# Design review: a nanobody against an M17 family peptidase N-terminal domain

The target is the M17 family peptidase N-terminal domain-containing protein from Sphingomonadaceae.

Target sequence: MDKTPLPAAGDVAVIGEWQDFQIDVIAGDLSTTEADILVAAICGQLTNAAQLGPGIAPLDRALRGALARLRSDGIFSGRWGETLFLSAPPPPINAAGVLMLGLGPTGPDLQFHLRRALRSAADHAAGFGAAHAAFGPANLDTGSPRFNDIATARSLLRGVLDICGLRPGKLQRWSFVAPPTEFEVTADKYRMALEGLTDH

Starting nanobody, numbered sequentially along the chain: QVQLVESGGGLVQAGGSLRLSCAASGYTFSLDGYGWYRQAPGKERELVAGIELSDGETYYADSVKGRFTISRDNAKNTVYLQMNSLKPEDTAVYYCAAFDYGARFVDYWGQGTQVTVSS

Predicted complex (target, then binder):
Amino acid sequence: MDKTPLPAAGDVAVIGEWQDFQIDVIAGDLSTTEADILVAAICGQLTNAAQLGPGIAPLDRALRGALARLRSDGIFSGRWGETLFLSAPPPPINAAGVLMLGLGPTGPDLQFHLRRALRSAADHAAGFGAAHAAFGPANLDTGSPRFNDIATARSLLRGVLDICGLRPGKLQRWSFVAPPTEFEVTADKYRMALEGLTDH
Amino acid sequence: QVQLVESGGGLVQAGGSLRLSCAASGYTFSLDGYGWYRQAPGKERELVAGIELSDGETYYADSVKGRFTISRDNAKNTVYLQMNSLKPEDTAVYYCAAFDYGARFVDYWGQGTQVTVSS
């Protein structure tokens, strides 16, 4: 630890690479990550709509509270698979759009729905013509380590890979965004999850 | 335009078995998955088993792992829930659900079938 440099914002760990597609983990924060589309994962069990969890709160500050207002106004409920697209977000956001993705309440069925939710998000990004989509937080704001394990990461990966094998459009890169302090552990988790899918 | 019809519920003694069936009809080619939910009196509906149609991957709630098995018959558009080692806690109305990713967030539900497990 003491002799290893801390990861810098923007550092990239490749998880999987194919001829036309890459999955990676980026050290940083969605609010400053450069991509065509940012995918903001929102769990529906948040008891206070103004508290969007640490993984999304910086993005919402850059959006001047728009995500929290959409939730509190009942426009976006956060049910699993629910999407809402915000085009042309203001500076300093480095993307053409933000896709809110509902992951529903934290519970035992979360992992079953995660594959479908990520498939939907990847399909939307591909349909929008994105070459690069960045998803955050890579470690979901579930409030429980049980729902952020390797099986969780595997469900997220399966959803993205479903679209890459079916109708990727221009989508060539999918990034999971993690804070620099969690970057290496998160990258290791996603690598292990991918190995479990391929057996190779 | 998908219709789901459950059957196979009933009264069974603890330790017994039941097999639920869910026959799907109508516009089924766009479906991506099925789930079996249950709702006990005074409780929220919960997913107990799910199946992904693209590759057959299954999900089970911790409370039923090792006892319940979801499966399907491709030729008949029918999904099953084999319930073994039943406990009184499994008493609920069981619902079949079908999911259509192409239509995004369109869920189809059956009418439900009662399962009662006596001690």
């Amino acid at each position: 630890m003491d002799k290893t440099p801390l990861p810098a914002a923007g550092d990239v760990a490749v998880i999987g690479e194919w001829q036309d597609f890459q999955i990676d983990v980026i050290a940083g924060d969605l609010s400053t990550t450069e991509a065509d589309i940012l995918v903001a994962a929102i769990c529906g069990q948040l008891t206070n709509a103004a508290q969007l969890g640490p993984g999304i709160a910086p993005l919402d500050r850059a959006l001047r509270g728009a995500l929290a207002r959409l939730r509190s106004d009942g426009i976006f409920s956060g049910r699993w698979g629910e999407t809402l697209f915000l085009s042309a977000p203001p500076p300093p956001i480095n993307a053409a759009g933000v896709l809110m993705l509902g992951l529903g309440p934290t519970g035992p069925d979360l992992q079953f729905h995660l594959r479908r939710a990520l498939r939907s998000a990847a399909d939307h990004a591909a349909g929008f013509g994105a070459a690069h989509a960045a998803f955050g937080p890579a470690n979901l704001d579930t409030g429980s380590p049980r729902f952020n394990d390797i099986a969780t990461a595997r469900s997220l990966l399966r959803g993205v890979l479903d679209i890459c094998g079916l109708r990727p459009g221009k989508l060539q890169r999918w990034s999971f965004v993690a804070p620099p302090t969690e970057f290496e552990v998160t990258a290791d988790k996603y690598r292990m999850a991918l190995e479990g899918l391929t057996d190779h | 335009q998908v219709q789901l019809v459950e059957s196979g519920g009933g009264l069974v003694q603890a330790g017994g078995s039941l097999r639920l069936s869910c026959a799907a009809s109508g516009y089924t080619f766009s479906l991506d998955g099925y789930g079996w939910y249950r709702q006990a009196p005074g409780k929220e509906r919960e997913l107990v088993a799910g199946i992904e149609l693209s590759d057959g991957e299954t999900y089970y709630a911790d409370s039923v792992k090792g006892r319940f098995t979801i499966s399907r018959d491709n030729a008949k558009n029918t999904v099953y829930l084999q319930m073994n080692s039943l406990k009184p806690e499994d008493t609920a109305v069981y619902y079949c659900a079908a999911f259509d990713y192409g239509a995004r967030f369109v869920d189809y539900w059956g009418q439900g079938t009662q399962v009662t497990v006596s001690s």

Structures and outcomes alike were computed, not measured: each effect was judged by comparing the interface scores that a structure prediction model gave to the designs.

1. The first variant carried two substitutions: asparagine in place of Ser54, in CDR2, and tyrosine in place of Phe99, in CDR3. Ser54 had made only slight contact with the target's Arg115 and Arg119, while Phe99 had packed against the target's Trp80, Phe112 and Arg116. The variant was inferior by the score, and the starting design remained the parent sequence. The model did not place either new side chain reliably, so the contacts cannot explain the result. One possibility is that tyrosine's hydroxyl was unwelcome where a purely nonpolar ring had been packed.

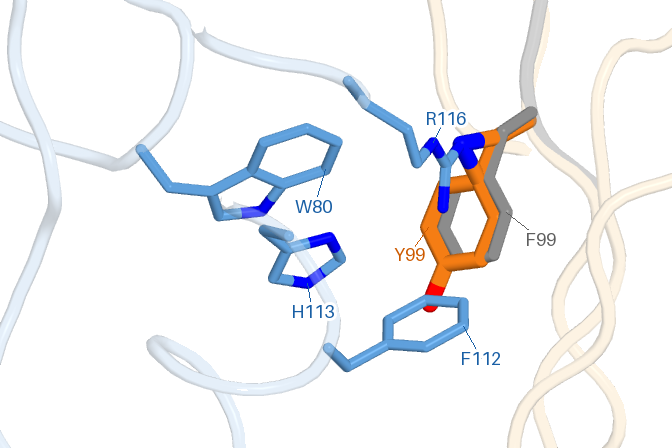
Tyrosine in place of Phe99 (orange, with the old side chain in gray), near the target's Trp80, Phe112, His113 and Arg116 (blue). These views use one predicted model apiece and draw its polar contacts as dashes; some don't hold up in repeat predictions, and the text doesn't count them.

2. Next came alanine in place of Gly33, in CDR1, together with glutamine in place of Tyr101, in CDR3. Gly33 had no lasting contact with the target; Tyr101 had packed on the target's Arg116 and Arg119. This variant was superior by the score and became the new parent sequence. Ala33 now packed on the target's Phe112, whereas Gln101 settled on no steady partner. The added methyl group may have helped by covering some of that aromatic surface, but the two substitutions were never separated, so neither can be credited alone.

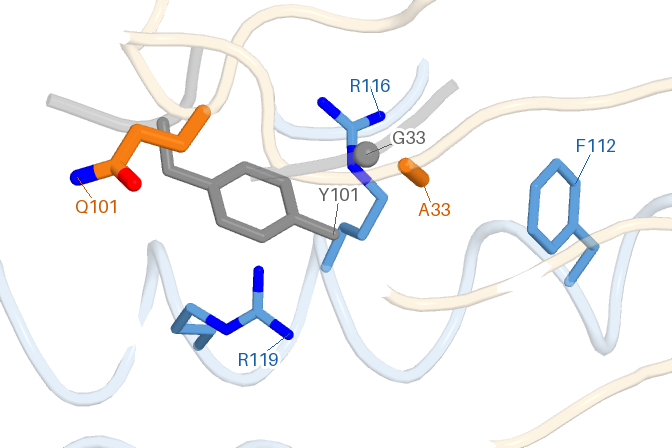
Glutamine in place of Tyr101 and alanine in place of Gly33, with the target's Phe112, Arg116 and Arg119.

3. A single substitution followed in CDR1: alanine in place of Asp32. The aspartate had packed on the target's Arg116 and formed salt bridges with Arg116 and Arg119, both on the same target helix. By the score the variant was superior, and it replaced the parent sequence. Ala32 kept the packing on Arg116 and gave up both salt bridges. That is not what a count of charge pairs would suggest. Perhaps burying the aspartate's charge cost more than its salt bridges repaid, though the contacts alone do not show this.

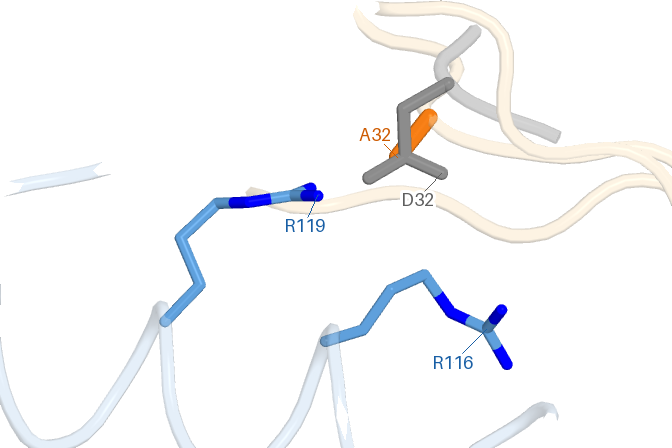
Alanine in place of Asp32, with the target's Arg116 and Arg119.

4. Two CDR3 positions changed together: proline in place of Arg104 and glutamate in place of Asp107. Arg104 had no steady contact with the target, and Asp107 only grazed the target's Arg79. The pair was superior by the score and was carried forward as the parent sequence. Pro104 packed on the target's Arg79 and Glu82, and the backbone of the neighboring Phe105 gained a hydrogen bond with the backbone of the target's Trp80. Glu107 touched nothing steadily. Proline's rigidity may have favored this arrangement of the loop, but the variant does not isolate its share.

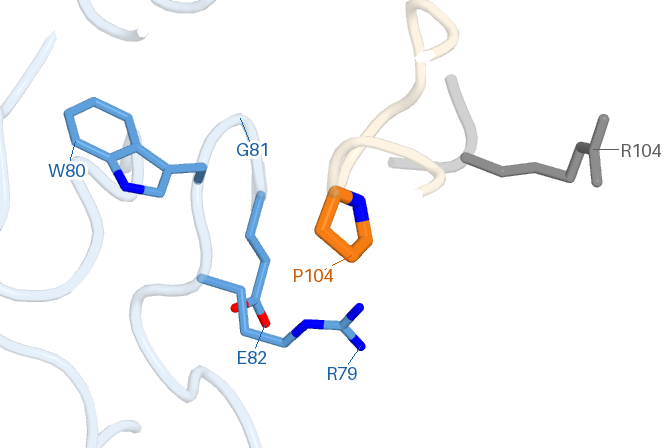
Proline in place of Arg104, with the target's Arg79, Trp80, Gly81 and Glu82.

5. Leucine in place of Phe99 was combined with asparagine in place of Pro104, both in CDR3. In the parent sequence Phe99 packed on the target's Phe112 and His113, and Pro104 on Arg79 and Glu82. The variant was far inferior by the score, so the parent sequence stood. Leu99 still packed well, on the target's Trp80, Phe112 and Arg116, but Asn104 lost its contacts and the backbone hydrogen bond between Phe105 and Trp80 disappeared. The loss may reflect a missing aromatic ring, a missing proline, or both.

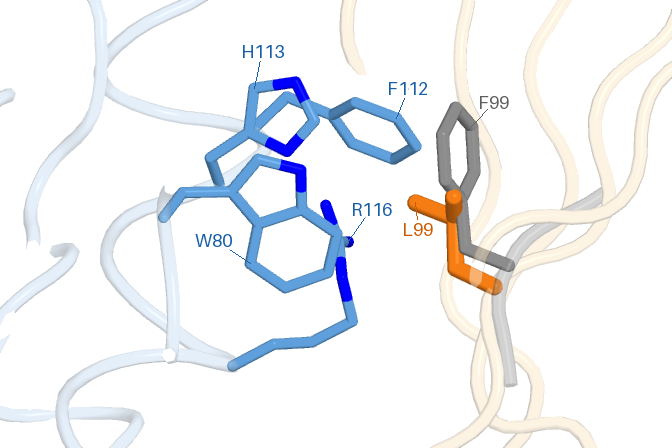
Leucine in place of Phe99, with the target's Trp80, Phe112, His113 and Arg116.

6. This variant put asparagine in place of Gly50, in CDR2, and tyrosine in place of Gly102, in CDR3. Both glycines had made only marginal contact, Gly50 with the target's Phe112 and Gly102 with its Gly81. The result was far inferior by the score, and the parent sequence was kept. Asn50 did pack on Phe112, but its neighbors shifted: Ala33 lost Arg116, Leu47 moved from Phe112 to Pro108, and the hydrogen bond of Tyr37 passed from His113 to Asp109. Tyr102 came only loosely near the target's Asp123. The added bulk probably disturbed a close fit.

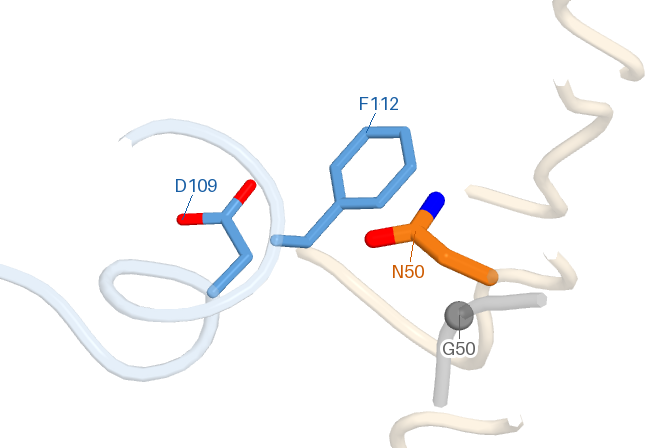
Asparagine in place of Gly50, with the target's Asp109 and Phe112.

7. Methionine in place of Phe99 was tried alone. The phenylalanine, in CDR3, packed on the target's Phe112 and His113. The variant was inferior by the score, and the parent sequence was unchanged. Met99 kept its hold on Phe112 and exchanged His113 for Arg116, so it did not lack contacts. Methionine is nonpolar but not aromatic, which suggests that the flat ring itself mattered here.

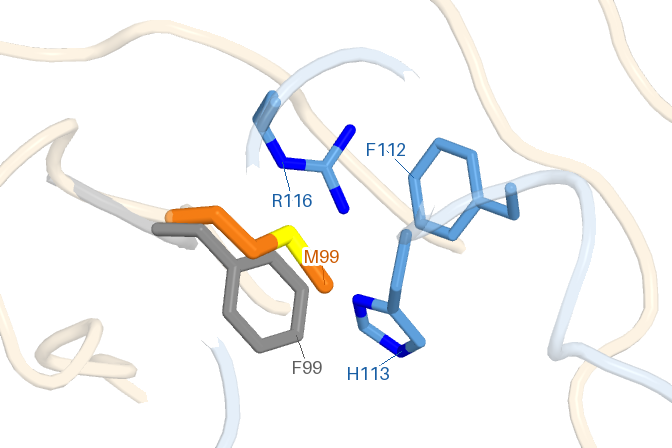
Methionine in place of Phe99, with the target's Phe112, His113 and Arg116.

8. Leucine in place of Ala32, in CDR1, was paired with leucine in place of Gly102, in CDR3. Ala32 lay lightly against the target's Arg116 and Arg119, and Gly102 lightly against its Gly81. By the score this variant was far inferior, leaving the parent sequence in place. Leu32 packed more fully on both arginines, yet Leu102 found no steady contact and the backbone hydrogen bond between Phe105 and Trp80 was lost. Extra bulk seems to have cost more than it gained, though which leucine was responsible is unclear.

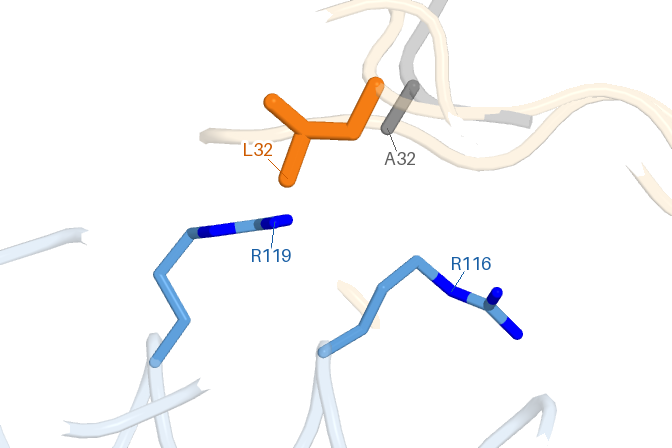
Leucine in place of Ala32, with the target's Arg116 and Arg119.

9. Here leucine stood in place of Ile51, in CDR2, and tyrosine in place of Gly102, in CDR3. Ile51 had brushed the target's Phe112, and Gly102 its Gly81. The variant proved inferior by the score, and the parent sequence was retained. Leu51 touched Phe112 as lightly as before, while Tyr102 reached nothing steady. Nearby, Ser54 lost its hydrogen bond to the target's Arg115, and Tyr59 its packing on Gln111. A small change of shape in CDR2 may have been enough to unsettle those neighbors, but the tyrosine could also have contributed.

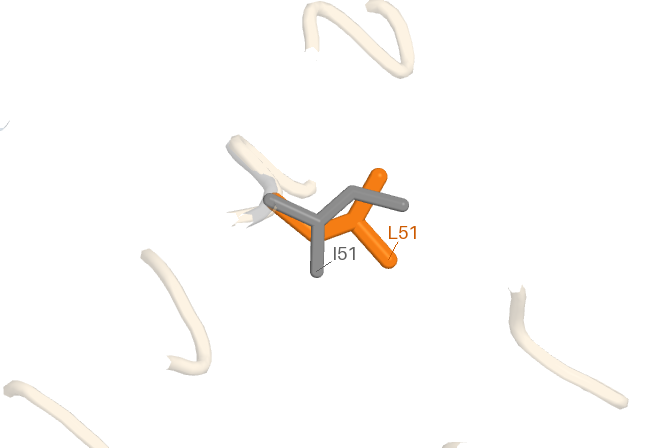
Leucine in place of Ile51, with no target residue close enough to be drawn.

10. Aspartate in place of Glu57, in CDR2, came with glycine in place of Pro104, in CDR3. Glu57 formed salt bridges with the target's Arg115 and Arg158 and packed on Arg158; Pro104 packed on Arg79 and Glu82. The score placed this variant as inferior, and the parent sequence remained. Asp57 kept both salt bridges but not the packing, as might be expected of a shorter side chain. Gly104 lost its contacts, and the backbone hydrogen bond between Phe105 and Trp80 went too. The two effects cannot be separated.

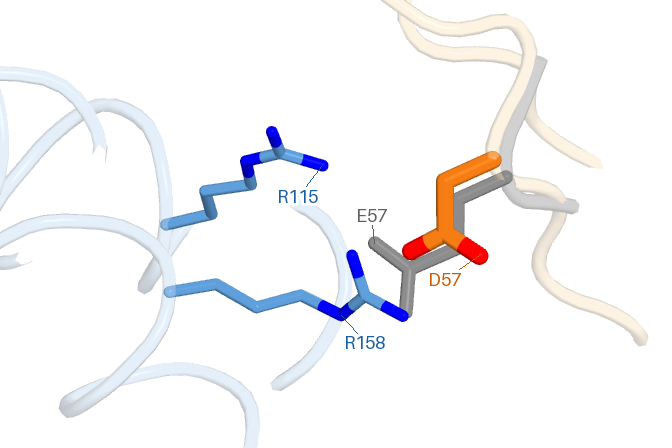
Aspartate in place of Glu57, with the target's Arg115 and Arg158.

11. Alanine in place of Gly50, in CDR2, was joined by serine in place of Gly102, in CDR3. As before, the two glycines made only light contact, with the target's Phe112 and Gly81 respectively. This variant was far inferior by the score, and the parent sequence was not replaced. Ala50 packed on Phe112, but Leu47 and Ala33 lost packing on Phe112 and Arg116, and Asp55 lost its salt bridge with Arg158. Ser102 lay only loosely near Asp123. Even a methyl group at position 50 may have been too much.

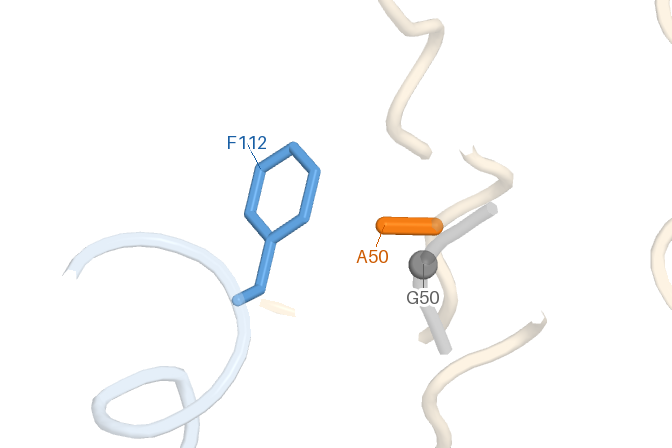
Alanine in place of Gly50, with the target's Phe112.

12. Alanine in place of Gly35, in CDR1, was combined with aspartate in place of Ser54, in CDR2. Gly35 just reached the target's Phe112, and Ser54 hydrogen-bonded to its Arg115. The outcome was inferior by the score, and the parent sequence carried on. Ala35 packed on Phe112, but Asp54 lay close to the target's Asp162, a like charge that probably repelled it. Glu52 also lost its salt bridge with Arg119, and Phe105 its backbone hydrogen bond with Trp80.

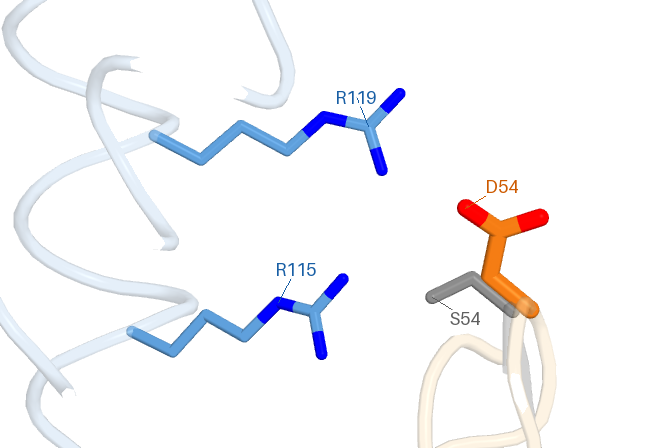
Aspartate in place of Ser54, with the target's Arg115 and Arg119.

13. Lysine in place of Gly102, in CDR3, was made on its own. The glycine had only skimmed the target's Gly81. The variant was level with the parent sequence by the score, so the parent sequence was not replaced. Lys102 held no steady contact, and Ser54 lost its hydrogen bond to the target's Arg115. A side chain without a fixed partner would be expected to change little, which fits the result.

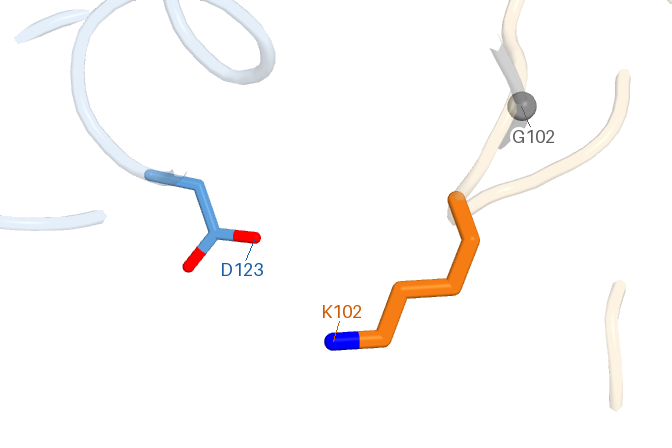
Lysine in place of Gly102, with the target's Asp123.

14. Aspartate in place of Glu52, in CDR2, was tried with arginine in place of Pro104, in CDR3. Glu52 packed on the target's Arg115 and formed a salt bridge with Arg119; Pro104 packed on Arg79 and Glu82. The variant was inferior by the score, and the parent sequence held. Asp52 kept the packing and paired with both Arg115 and Arg119, so its own contacts show no loss. Arg104 merely grazed Arg79, a like charge, and the backbone hydrogen bond between Phe105 and Trp80 was gone. Position 104 is the likelier source of the loss, though this is not proven.

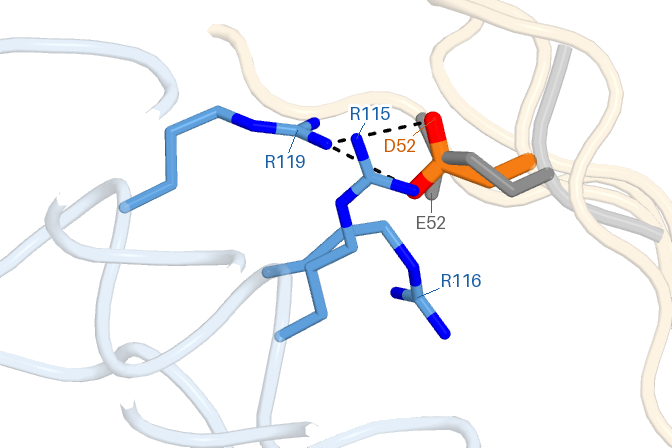
Aspartate in place of Glu52, with the target's Arg115, Arg116 and Arg119.

15. Glycine in place of Glu52, in CDR2, accompanied glutamine in place of Phe105, in CDR3. Besides the contacts of Glu52 just described, this touched Phe105, which packed on the target's Trp80, Gly81, Arg116 and Ala117 and shared a backbone hydrogen bond with Trp80. The variant was far inferior by the score, and the parent sequence stayed. Neither new residue was placed reliably. Glycine removes a negative charge that faced arginines, and glutamine puts a polar group where an aromatic ring had packed; either could have weakened the predicted interface.

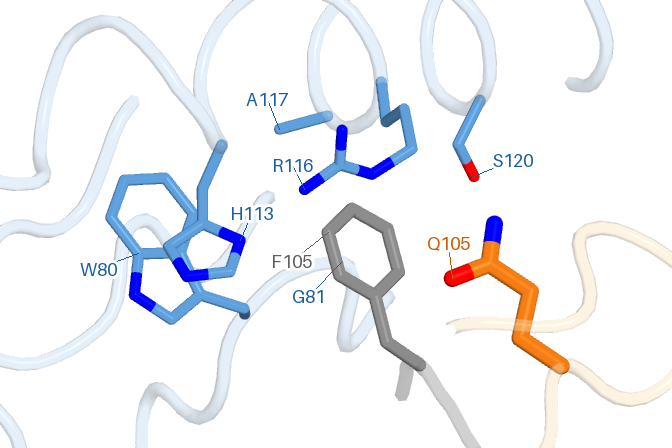
Glutamine in place of Phe105, near the target's Trp80, Gly81, His113, Arg116, Ala117 and Ser120.

16. Serine in place of Phe29, in CDR1, was paired with leucine in place of Phe105, in CDR3. Phe29 had no steady contact with the target; Phe105 had the contacts given above. By the score the variant was inferior, and the parent sequence was kept. Ser29 also touched nothing steadily. Leu105 packed on the target's Trp80, Gly81 and Glu82 but lost the backbone hydrogen bond with Trp80. Leucine is nonpolar but lacks the aromatic ring, which may be part of the reason.

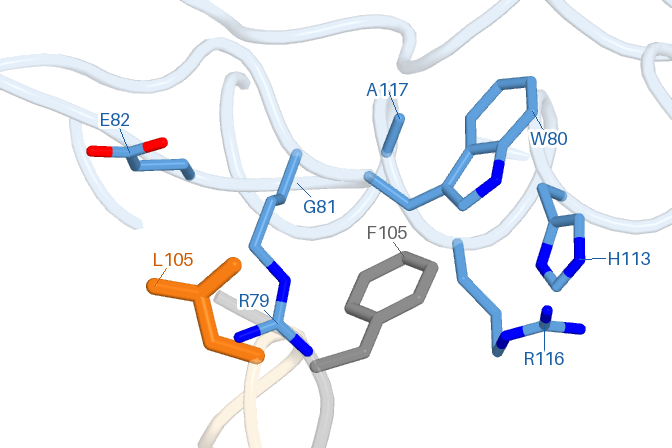
Leucine in place of Phe105, with the target's Arg79, Trp80, Gly81, Glu82, His113, Arg116 and Ala117.

17. Threonine in place of Asp55 and glutamate in place of Tyr59 changed CDR2 twice. Asp55 formed salt bridges with the target's Arg115 and Arg158, and Tyr59 packed on Gln111 and Phe112. The variant was far inferior by the score, and the parent sequence was retained. The model gave no dependable position for either new side chain. Threonine cannot supply the lost negative charge, and glutamate is a poor substitute for an aromatic ring against Phe112, so both changes may have hurt.

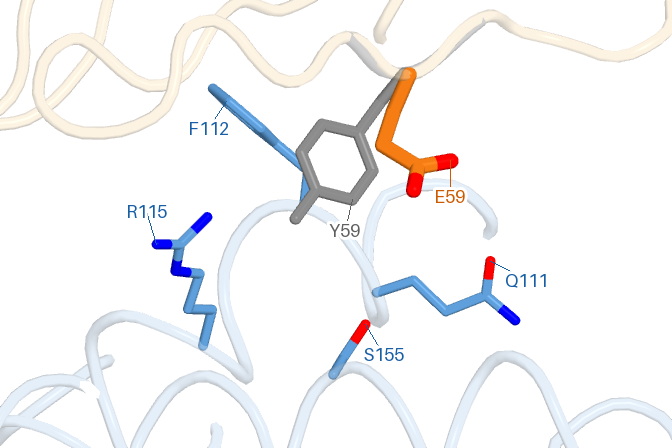
Glutamate in place of Tyr59, near the target's Gln111, Phe112, Arg115 and Ser155.

The overall best was the parent sequence established by variant 4, which carried Ala32, Ala33, Gln101, Pro104 and Glu107. It was far superior to the starting design by the score.

Final design: QVQLVESGGGLVQAGGSLRLSCAASGYTFSLAAYGWYRQAPGKERELVAGIELSDGETYYADSVKGRFTISRDNAKNTVYLQMNSLKPEDTAVYYCAAFDQGAPFVEYWGQGTQVTVSS

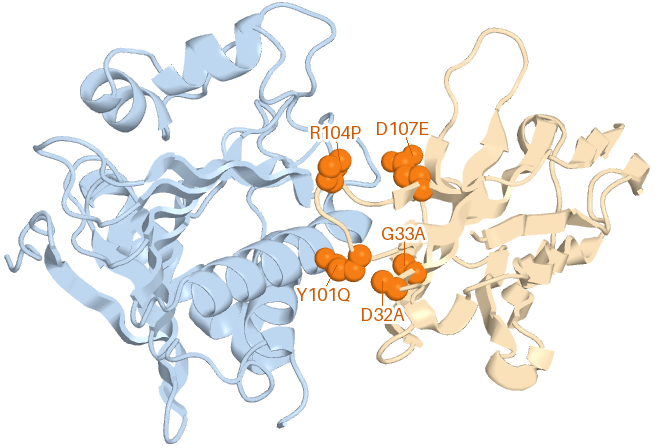
The whole final complex, with the target in pale blue, the binder in pale orange and the side chains that differ from the start as orange spheres.

**What this target wants from a binder**

The predictions favor a nonpolar, aromatic CDR3 tip. Phe99 packs on the target's Phe112 and His113, and Phe105 on Trp80, Gly81, Arg116 and Ala117. Methionine alone at position 99 was inferior; the other replacements at these two positions also lost ground, but always with a second substitution.

They also favor negative charge in CDR2, facing the target's arginines. Glu52, Asp55 and Glu57 pair with Arg115, Arg119 and Arg158, and the framework's Asp62, never varied, pairs with Arg146. The variants that removed a charge at position 52 or 55 were far inferior, though each had a companion change. Negative charge is not welcome everywhere: Asp32 was better as alanine, and aspartate at position 54, near the target's Asp162, appeared in an inferior variant.

Small residues suit the center. Ala32 and Ala33 lie against Arg116 and Phe112, and Gly50 is best left alone, since both variants that enlarged it were far inferior, again with companions. Gly102 tolerated lysine without benefit. Proline is favored at position 104, where asparagine, glycine and arginine all appeared in inferior variants that lost the backbone hydrogen bond between Phe105 and Trp80. Tyr59 should probably stay aromatic to cover Phe112.

The main things to avoid, then, are polar or non-aromatic replacements at positions 99 and 105, loss of the CDR2 acids, and added bulk at position 50. Many of these lessons rest on paired substitutions, so testing them singly would be the most useful next step.